Substitutions in a nanobody against Listeria prophage P1 protein 11

The nanobody covered a mostly helical surface of prophage P1 protein 11, a phage transcription regulator from Listeria. The patch centred on a helix near the target's N-terminus, where glutamates and arginines lay among aromatic side chains. All structures and binding outcomes given here were computed, and none was measured.

Target sequence: MNDHELIFERLYFLLRERNLTMNRLATLSGLRQSTLSSLEARPTGVPKADTIRLICQALEISVHEFLDFPPYNEVER

Starting nanobody: EVQLVESGGGLVQPGGSLRLSCAASGRIVNILEMGWYRQAPGKGRELVAGIFPASGQKGYADSVKGRFTISRDNAKNTLYLQMNSLRPEDTAVYYCAFREFGQGSDDPDDFGYWGQGTLVTVSS

This is the structural model for those sequences.
Amino acid sequence: MNDHELIFERLYFLLRERNLTMNRLATLSGLRQSTLSSLEARPTGVPKADTIRLICQALEISVHEFLDFPPYNEVER
Amino acid sequence: EVQLVESGGGLVQPGGSLRLSCAASGRIVNILEMGWYRQAPGKGRELVAGIFPASGQKGYADSVKGRFTISRDNAKNTLYLQMNSLRPEDTAVYYCAFREFGQGSDDPDDFGYWGQGTLVTVSS
């Protein structure tokens, strides 16, 4: 598995909890509708830190909470 | 190109248990989400449980939390739904569904692959 899969799976998980769509999230985040859909369509697409911050503001969570799942919340040994 | 076949449905008494299986075949790549849906007579189709295969995150409808468990066997390409403490309102046709990354639909229930369904009847 890779960061593209992990990040978008996390994003879709959070959207389901809130009954939101990706397009509605883009709107709430102040992003163009195509910004998130284009990143999802690319196998290596990962949002940059500023995009993640805007998404988290729209979801009313911290960036820490957004990344609070393996492997991002642990240190591989 | 993915084909899904459900099994394990049947008639069961209230309080009983069933385990549903979904066998997946074909080219199983680029899957964002796997889920179990159900549709009771005269009602809309609803998501019962879902799993995100890369992260392992799972979600359940409130009506089944604590009673149903979704799981998968990656080596056998099989998705499961363990249903315990079954109630008459759980009576429905249960469908397995897989969703690909980047399929272009904004509808969270617009999965690209669906099985034909397996009937679960909970009655005395």

Residues are numbered sequentially along each chain, not by an antibody scheme. In the starting model, CDR1 and CDR2 lay along the target helix from E9 to R16, and framework residue L47 also rested on target R16. CDR3 reached target E5, F8, R16, T21 to N23 and E40. Each variant was made from, and compared with, the best design up to that point, called the incumbent.

1. Q57L replaced a CDR2 glutamine that hydrogen-bonded to target R10 and lay against R10 and F13. Set against the starting design, the variant's predicted affinity came out ahead, and it became the incumbent. Leucine gave up the hydrogen bond but still touched both residues. A nonpolar side chain probably suited the phenyl ring and the arginine's hydrocarbon stem better than an amide did.

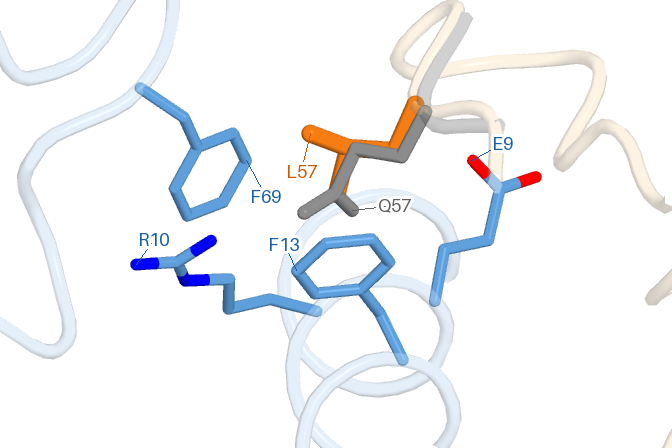
Q57L, with the old side chain in gray, the new one in orange and target E9, R10, F13 and F69 in blue. Throughout, dashed lines are the polar contacts of just the one model drawn; some don't hold up in repeat predictions, and the text doesn't count them.

2. S55T added a methyl group to a CDR2 serine that touched target E9 and F69 and hydrogen-bonded to E9 through both backbone and side chain. The complex was predicted to be looser than the incumbent's, so serine stayed. Threonine kept the bonds to E9 but contacted target L6 in place of F69, suggesting that its branch disturbed a close fit.

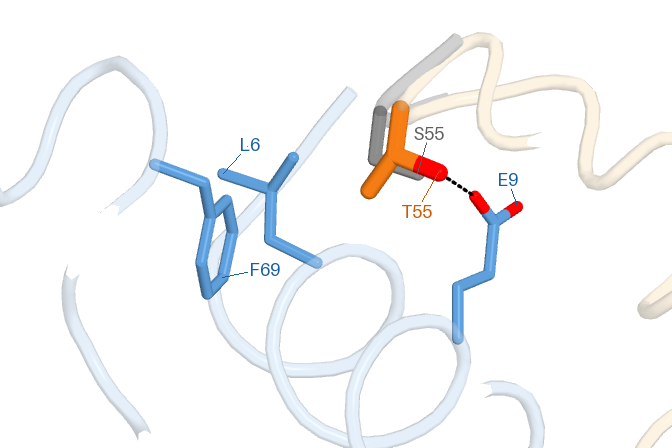
S55T beside target L6, E9 and F69.

3. S55N exchanged the same serine, with its hydroxyl bonded to target E9, for asparagine. The computed verdict on binding was strongly unfavorable, and the variant was dropped. No reliable bound arrangement emerged, so there were no new contacts to read. Taken with threonine, the result suggested little tolerance for anything larger than serine.

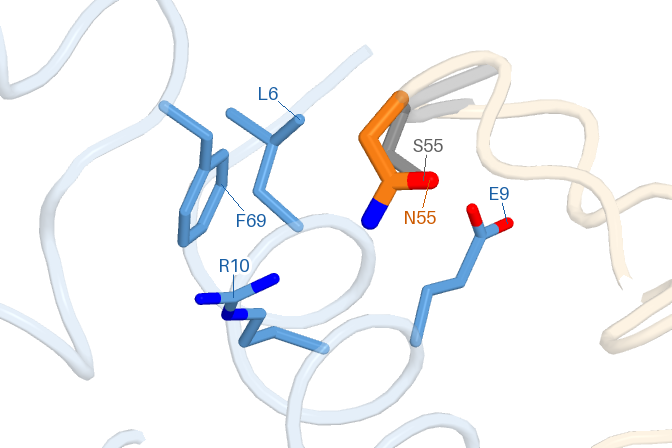
S55N with target L6, E9, R10 and F69.

4. F52L removed a CDR2 aromatic ring that rested on target E9, Y12 and F13. With leucine introduced, the prediction was for severely impaired binding, and F52 was retained. The nanobody could not be placed with confidence. Leucine, though hydrophobic, may have lacked the broad, flat face needed against the target's aromatic residues.

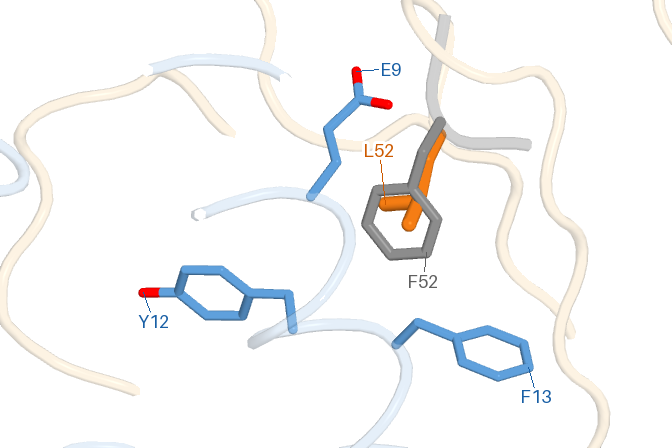
F52L beside target E9, Y12 and F13.

5. L57V shortened the CDR2 leucine that spanned target R10 and F13. The modelled effect on binding was highly detrimental, so leucine was kept. Valine held F13 but no longer reached R10. Elsewhere, binder E33 stopped packing against target R16, while binder F101 and D106 picked up target H4 and M22, respectively. Position 57 seemed to need length as well as nonpolar character.

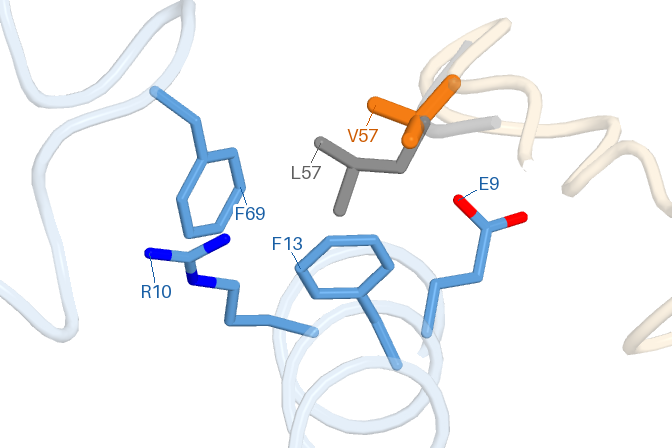
L57V with target E9, R10, F13 and F69.

6. The binder was changed by P53E, at a CDR2 proline that only grazed target E9. What followed was a large predicted impairment, and the incumbent stood. The new carboxylate sat near target E5 and E9, and the lost contacts included that of binder L57 with target R10. Charge repulsion was the likely cause, perhaps compounded by losing proline's restraint on the loop.

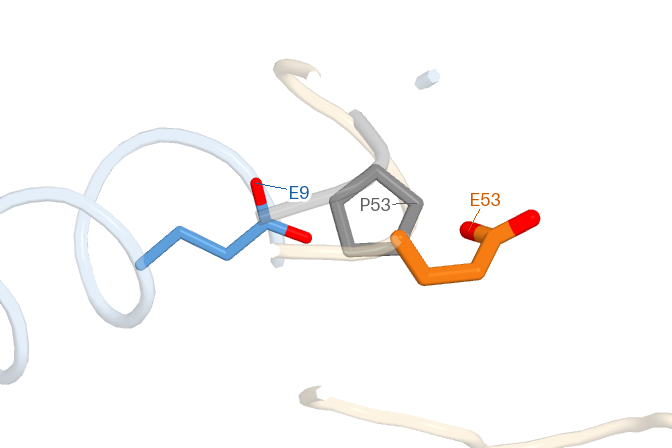
P53E beside target E9.

7. I31S put a small polar residue in place of a CDR1 isoleucine that had only marginal contact with target E9. In predicted affinity the variant came out far behind the incumbent, and it was set aside. Its position on the target was uncertain. The original contact did not explain so large a loss, though isoleucine may have supported the loop's shape.

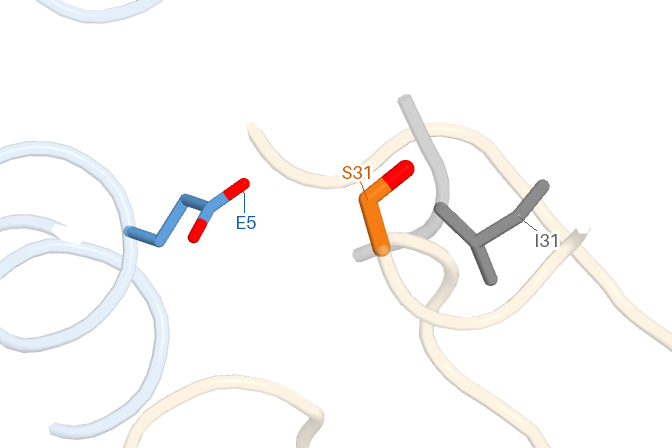
I31S laid onto the earlier design's pose, with target E5.

8. F101Y added a hydroxyl to the CDR3 ring that lay against target E5 and F8. The modelled complex was looser than the incumbent's, and tyrosine was not adopted. It touched target E5 and E40 but left F8, and binder D106 lost its hydrogen bond to the backbone of target N23. Trading an aromatic neighbor for an acidic one may have been a poor exchange for an uncharged ring.

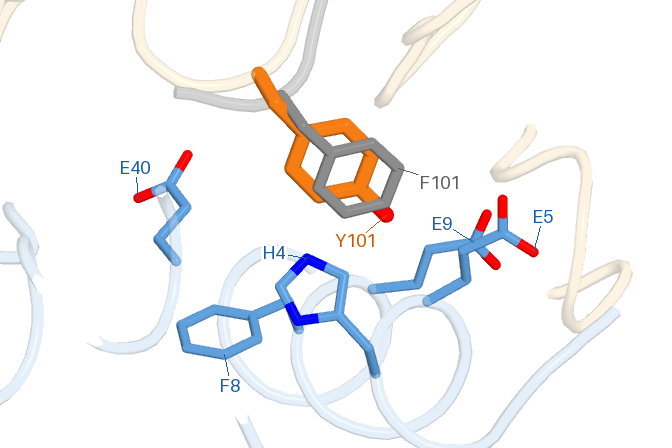
F101Y among target H4, E5, F8, E9 and E40.

9. G104F placed a large ring at a CDR3 glycine that had no lasting contact with the target. The predicted verdict on binding was neutral, and glycine stayed. The ring met target S37, E40 and A41, but binder F101 shifted from target F8 to E40, and binder D106 let go of target T21. The gains and losses apparently cancelled.

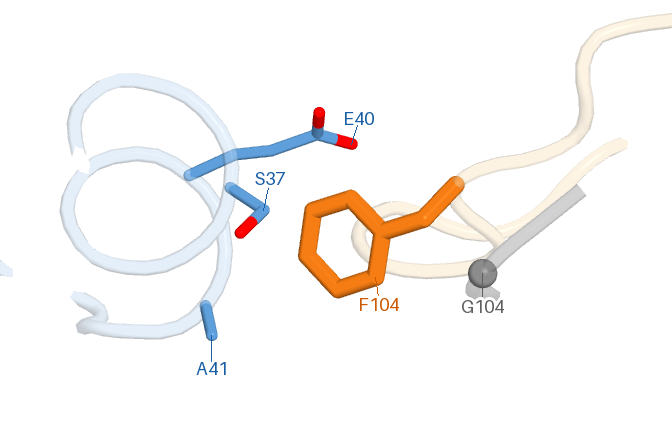
G104F beside target S37, E40 and A41.

10. F52R brought a positive charge to the CDR2 site where phenylalanine contacted target E9, Y12 and F13. With this substitution, computed binding was much weaker, and the incumbent was unchanged. No dependable model of the complex resulted. Any attraction to E9 presumably could not make up for the missing ring, in line with the leucine result.

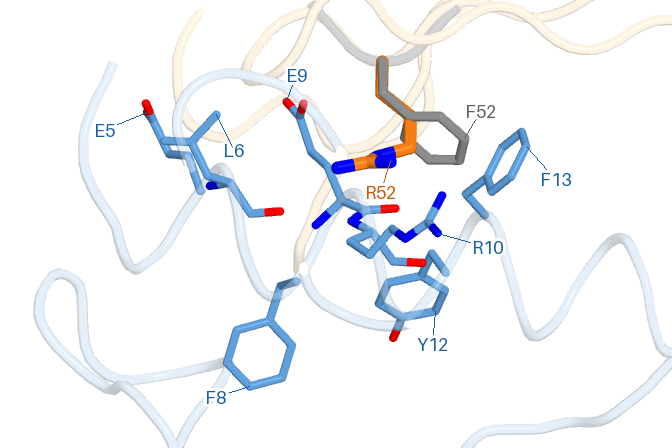
F52R laid onto the earlier design's pose, with target E5, L6, F8, E9, R10, Y12 and F13.

11. F111I replaced a CDR3 phenylalanine that just brushed target R16. The predicted effect on binding was detrimental, so F111 remained. Isoleucine made no consistent target contact, binder E33 lost its packing against target R16, and binder D106 parted from target T21. The effect looked indirect, as if the ring had helped to position CDR3.

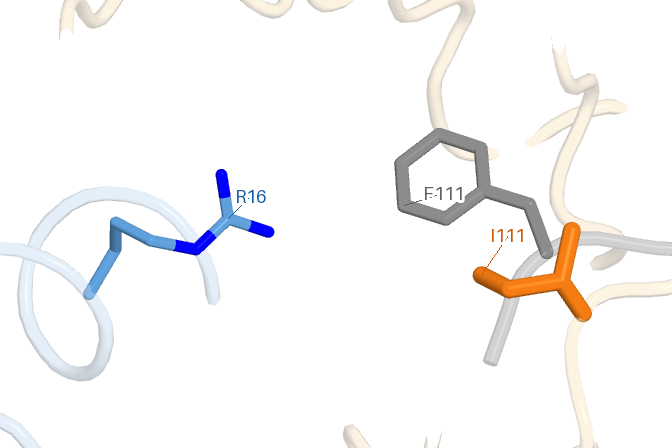
F111I beside target R16.

12. The substitution E33W altered a CDR1 glutamate that lay against target R16 and formed a salt bridge with it. A steep fall in predicted binding followed, and glutamate was kept. Tryptophan still touched R16 but could not pair with its charge. Binder L47 also lost target R16, and binder L57 lost target R10. The missing salt bridge and the added bulk probably both contributed.

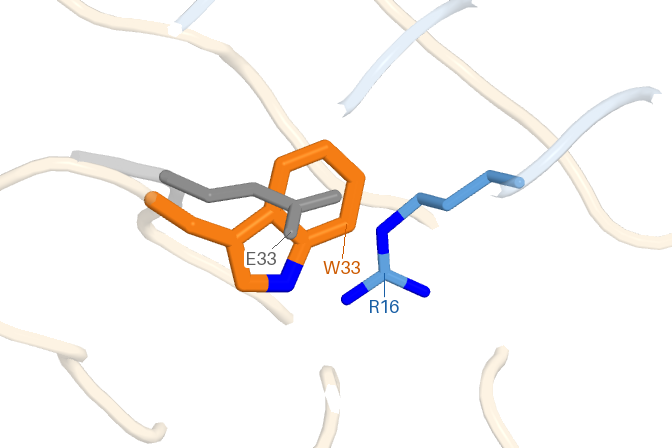
E33W with target R16.

13. F52Y added a hydroxyl to the CDR2 ring seated on target E9, Y12 and F13. The variant's computed affinity came out about even with the incumbent's, and phenylalanine stayed. Tyrosine contacted the same residues. Set beside the leucine and arginine variants, this pointed to the aromatic ring as the feature that mattered.

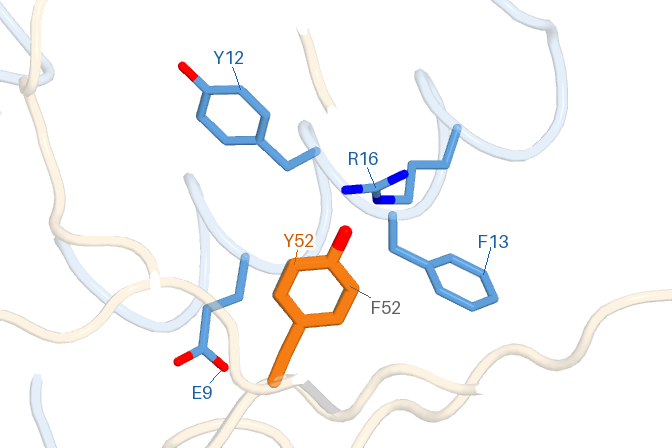
F52Y with target E9, Y12, F13 and R16.

14. F101R swapped the CDR3 ring that touched target E5 and F8 for a long, positively charged side chain. The complex was predicted to be tighter, and this variant, which also carried Q57L, became the incumbent. Arginine lay along target E5 and E9 and formed salt bridges with both. Matching this acidic patch seemed to outweigh the loss of the F8 contact, of binder E33's packing against target R16, and of binder G102's backbone hydrogen bond to target E40.

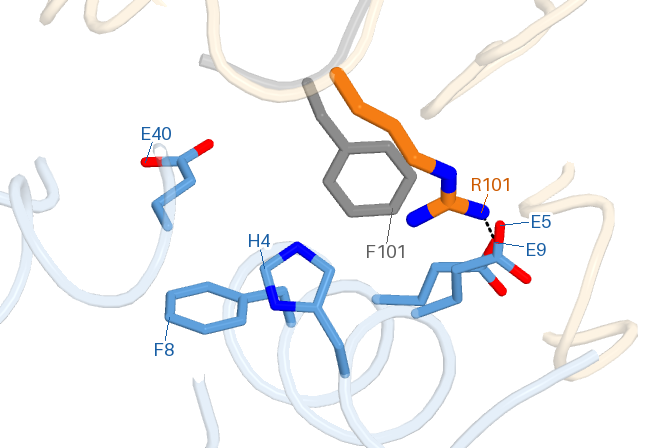
F101R among target H4, E5, F8, E9 and E40.

15. L57N substituted a short amide for the CDR2 leucine resting on target R10 and F13. The modelled verdict on binding was heavily unfavorable, and leucine was retained. No trustworthy pose was found. Asparagine offered neither glutamine's reach nor leucine's nonpolar surface, which may explain why it fared poorly.

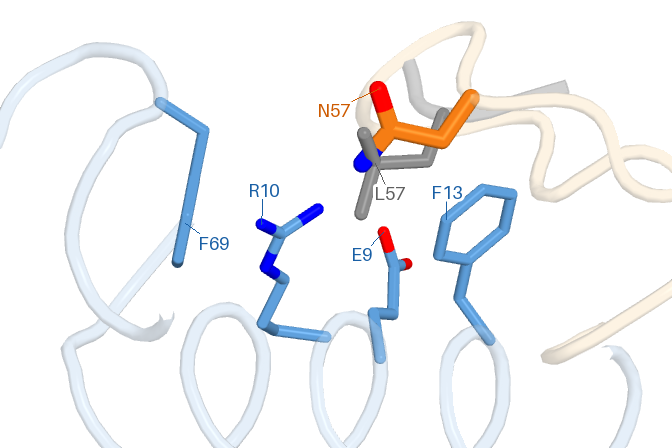
L57N with target E9, R10, F13 and F69.

16. R101K kept the positive charge at the CDR3 position that bridged target E5 and E9. With lysine introduced, the prediction was for far weaker binding, so arginine stayed. Lysine paired with E5 alone, and target R16 lost both its hydrogen bond to the backbone of binder P108 and its salt bridge to binder D109. Arginine's broad guanidinium group could probably span the glutamates in a way that lysine's compact amine could not.

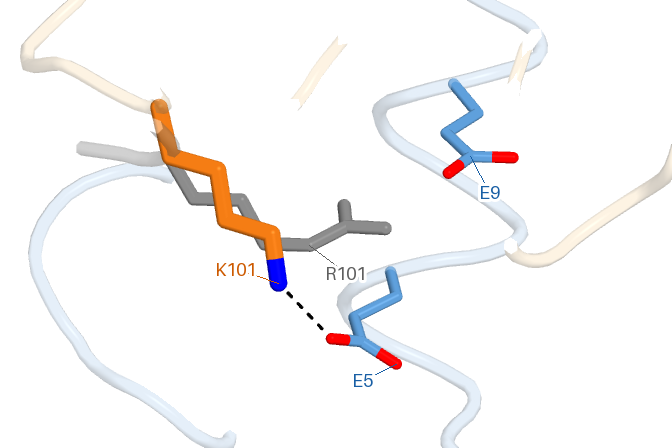
R101K beside target E5 and E9.

17. L32F enlarged a CDR1 leucine that sat against target E9 and Y12. The computed effect on binding was strongly detrimental, and the variant was discarded. Phenylalanine kept those contacts and added target F8, but binder R101 no longer packed against target E9. The larger ring may have crowded the arginine.

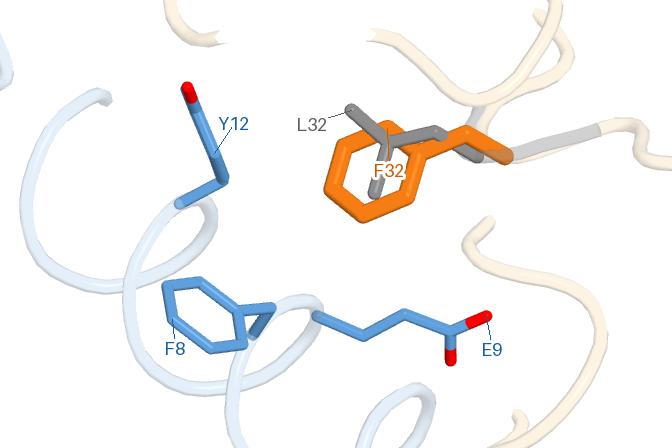
L32F with target F8, E9 and Y12.

The best design overall carried Q57L and F101R. It was predicted to bind better than the starting nanobody, and its interface was modelled with confidence.

Final nanobody: EVQLVESGGGLVQPGGSLRLSCAASGRIVNILEMGWYRQAPGKGRELVAGIFPASGLKGYADSVKGRFTISRDNAKNTLYLQMNSLRPEDTAVYYCAFRERGQGSDDPDDFGYWGQGTLVTVSS

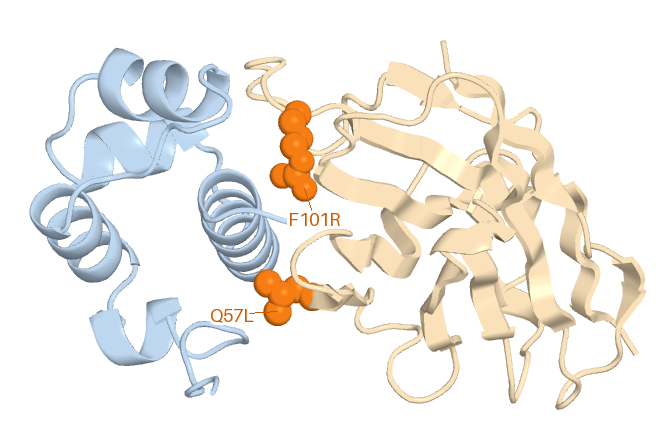
The whole final complex, with the target in pale blue, the binder in pale orange and the side chains changed by Q57L and F101R as orange spheres.

The predictions favored a binder that matched the charges along the target helix and covered the aromatic residues between them. Target E5 and E9 were best served by arginine at binder position 101, while target R16 paired with the acidic binder residues E33 and D109. In between, the preferred binder residues were phenylalanine or tyrosine at 52, leucine at 32 and 57, and a small, hydrogen-bonding serine at 55. Binder L47, A54, D106, P108 and D109 kept target contacts in the final model but were never varied.

The predictions went against an acid at binder position 53, valine or asparagine at 57, a nonaromatic residue at 52, lysine or tyrosine at 101, and extra bulk at 32, 33 or 55. They also favored leaving binder I31 and F111 in place, even though both made little contact with the target.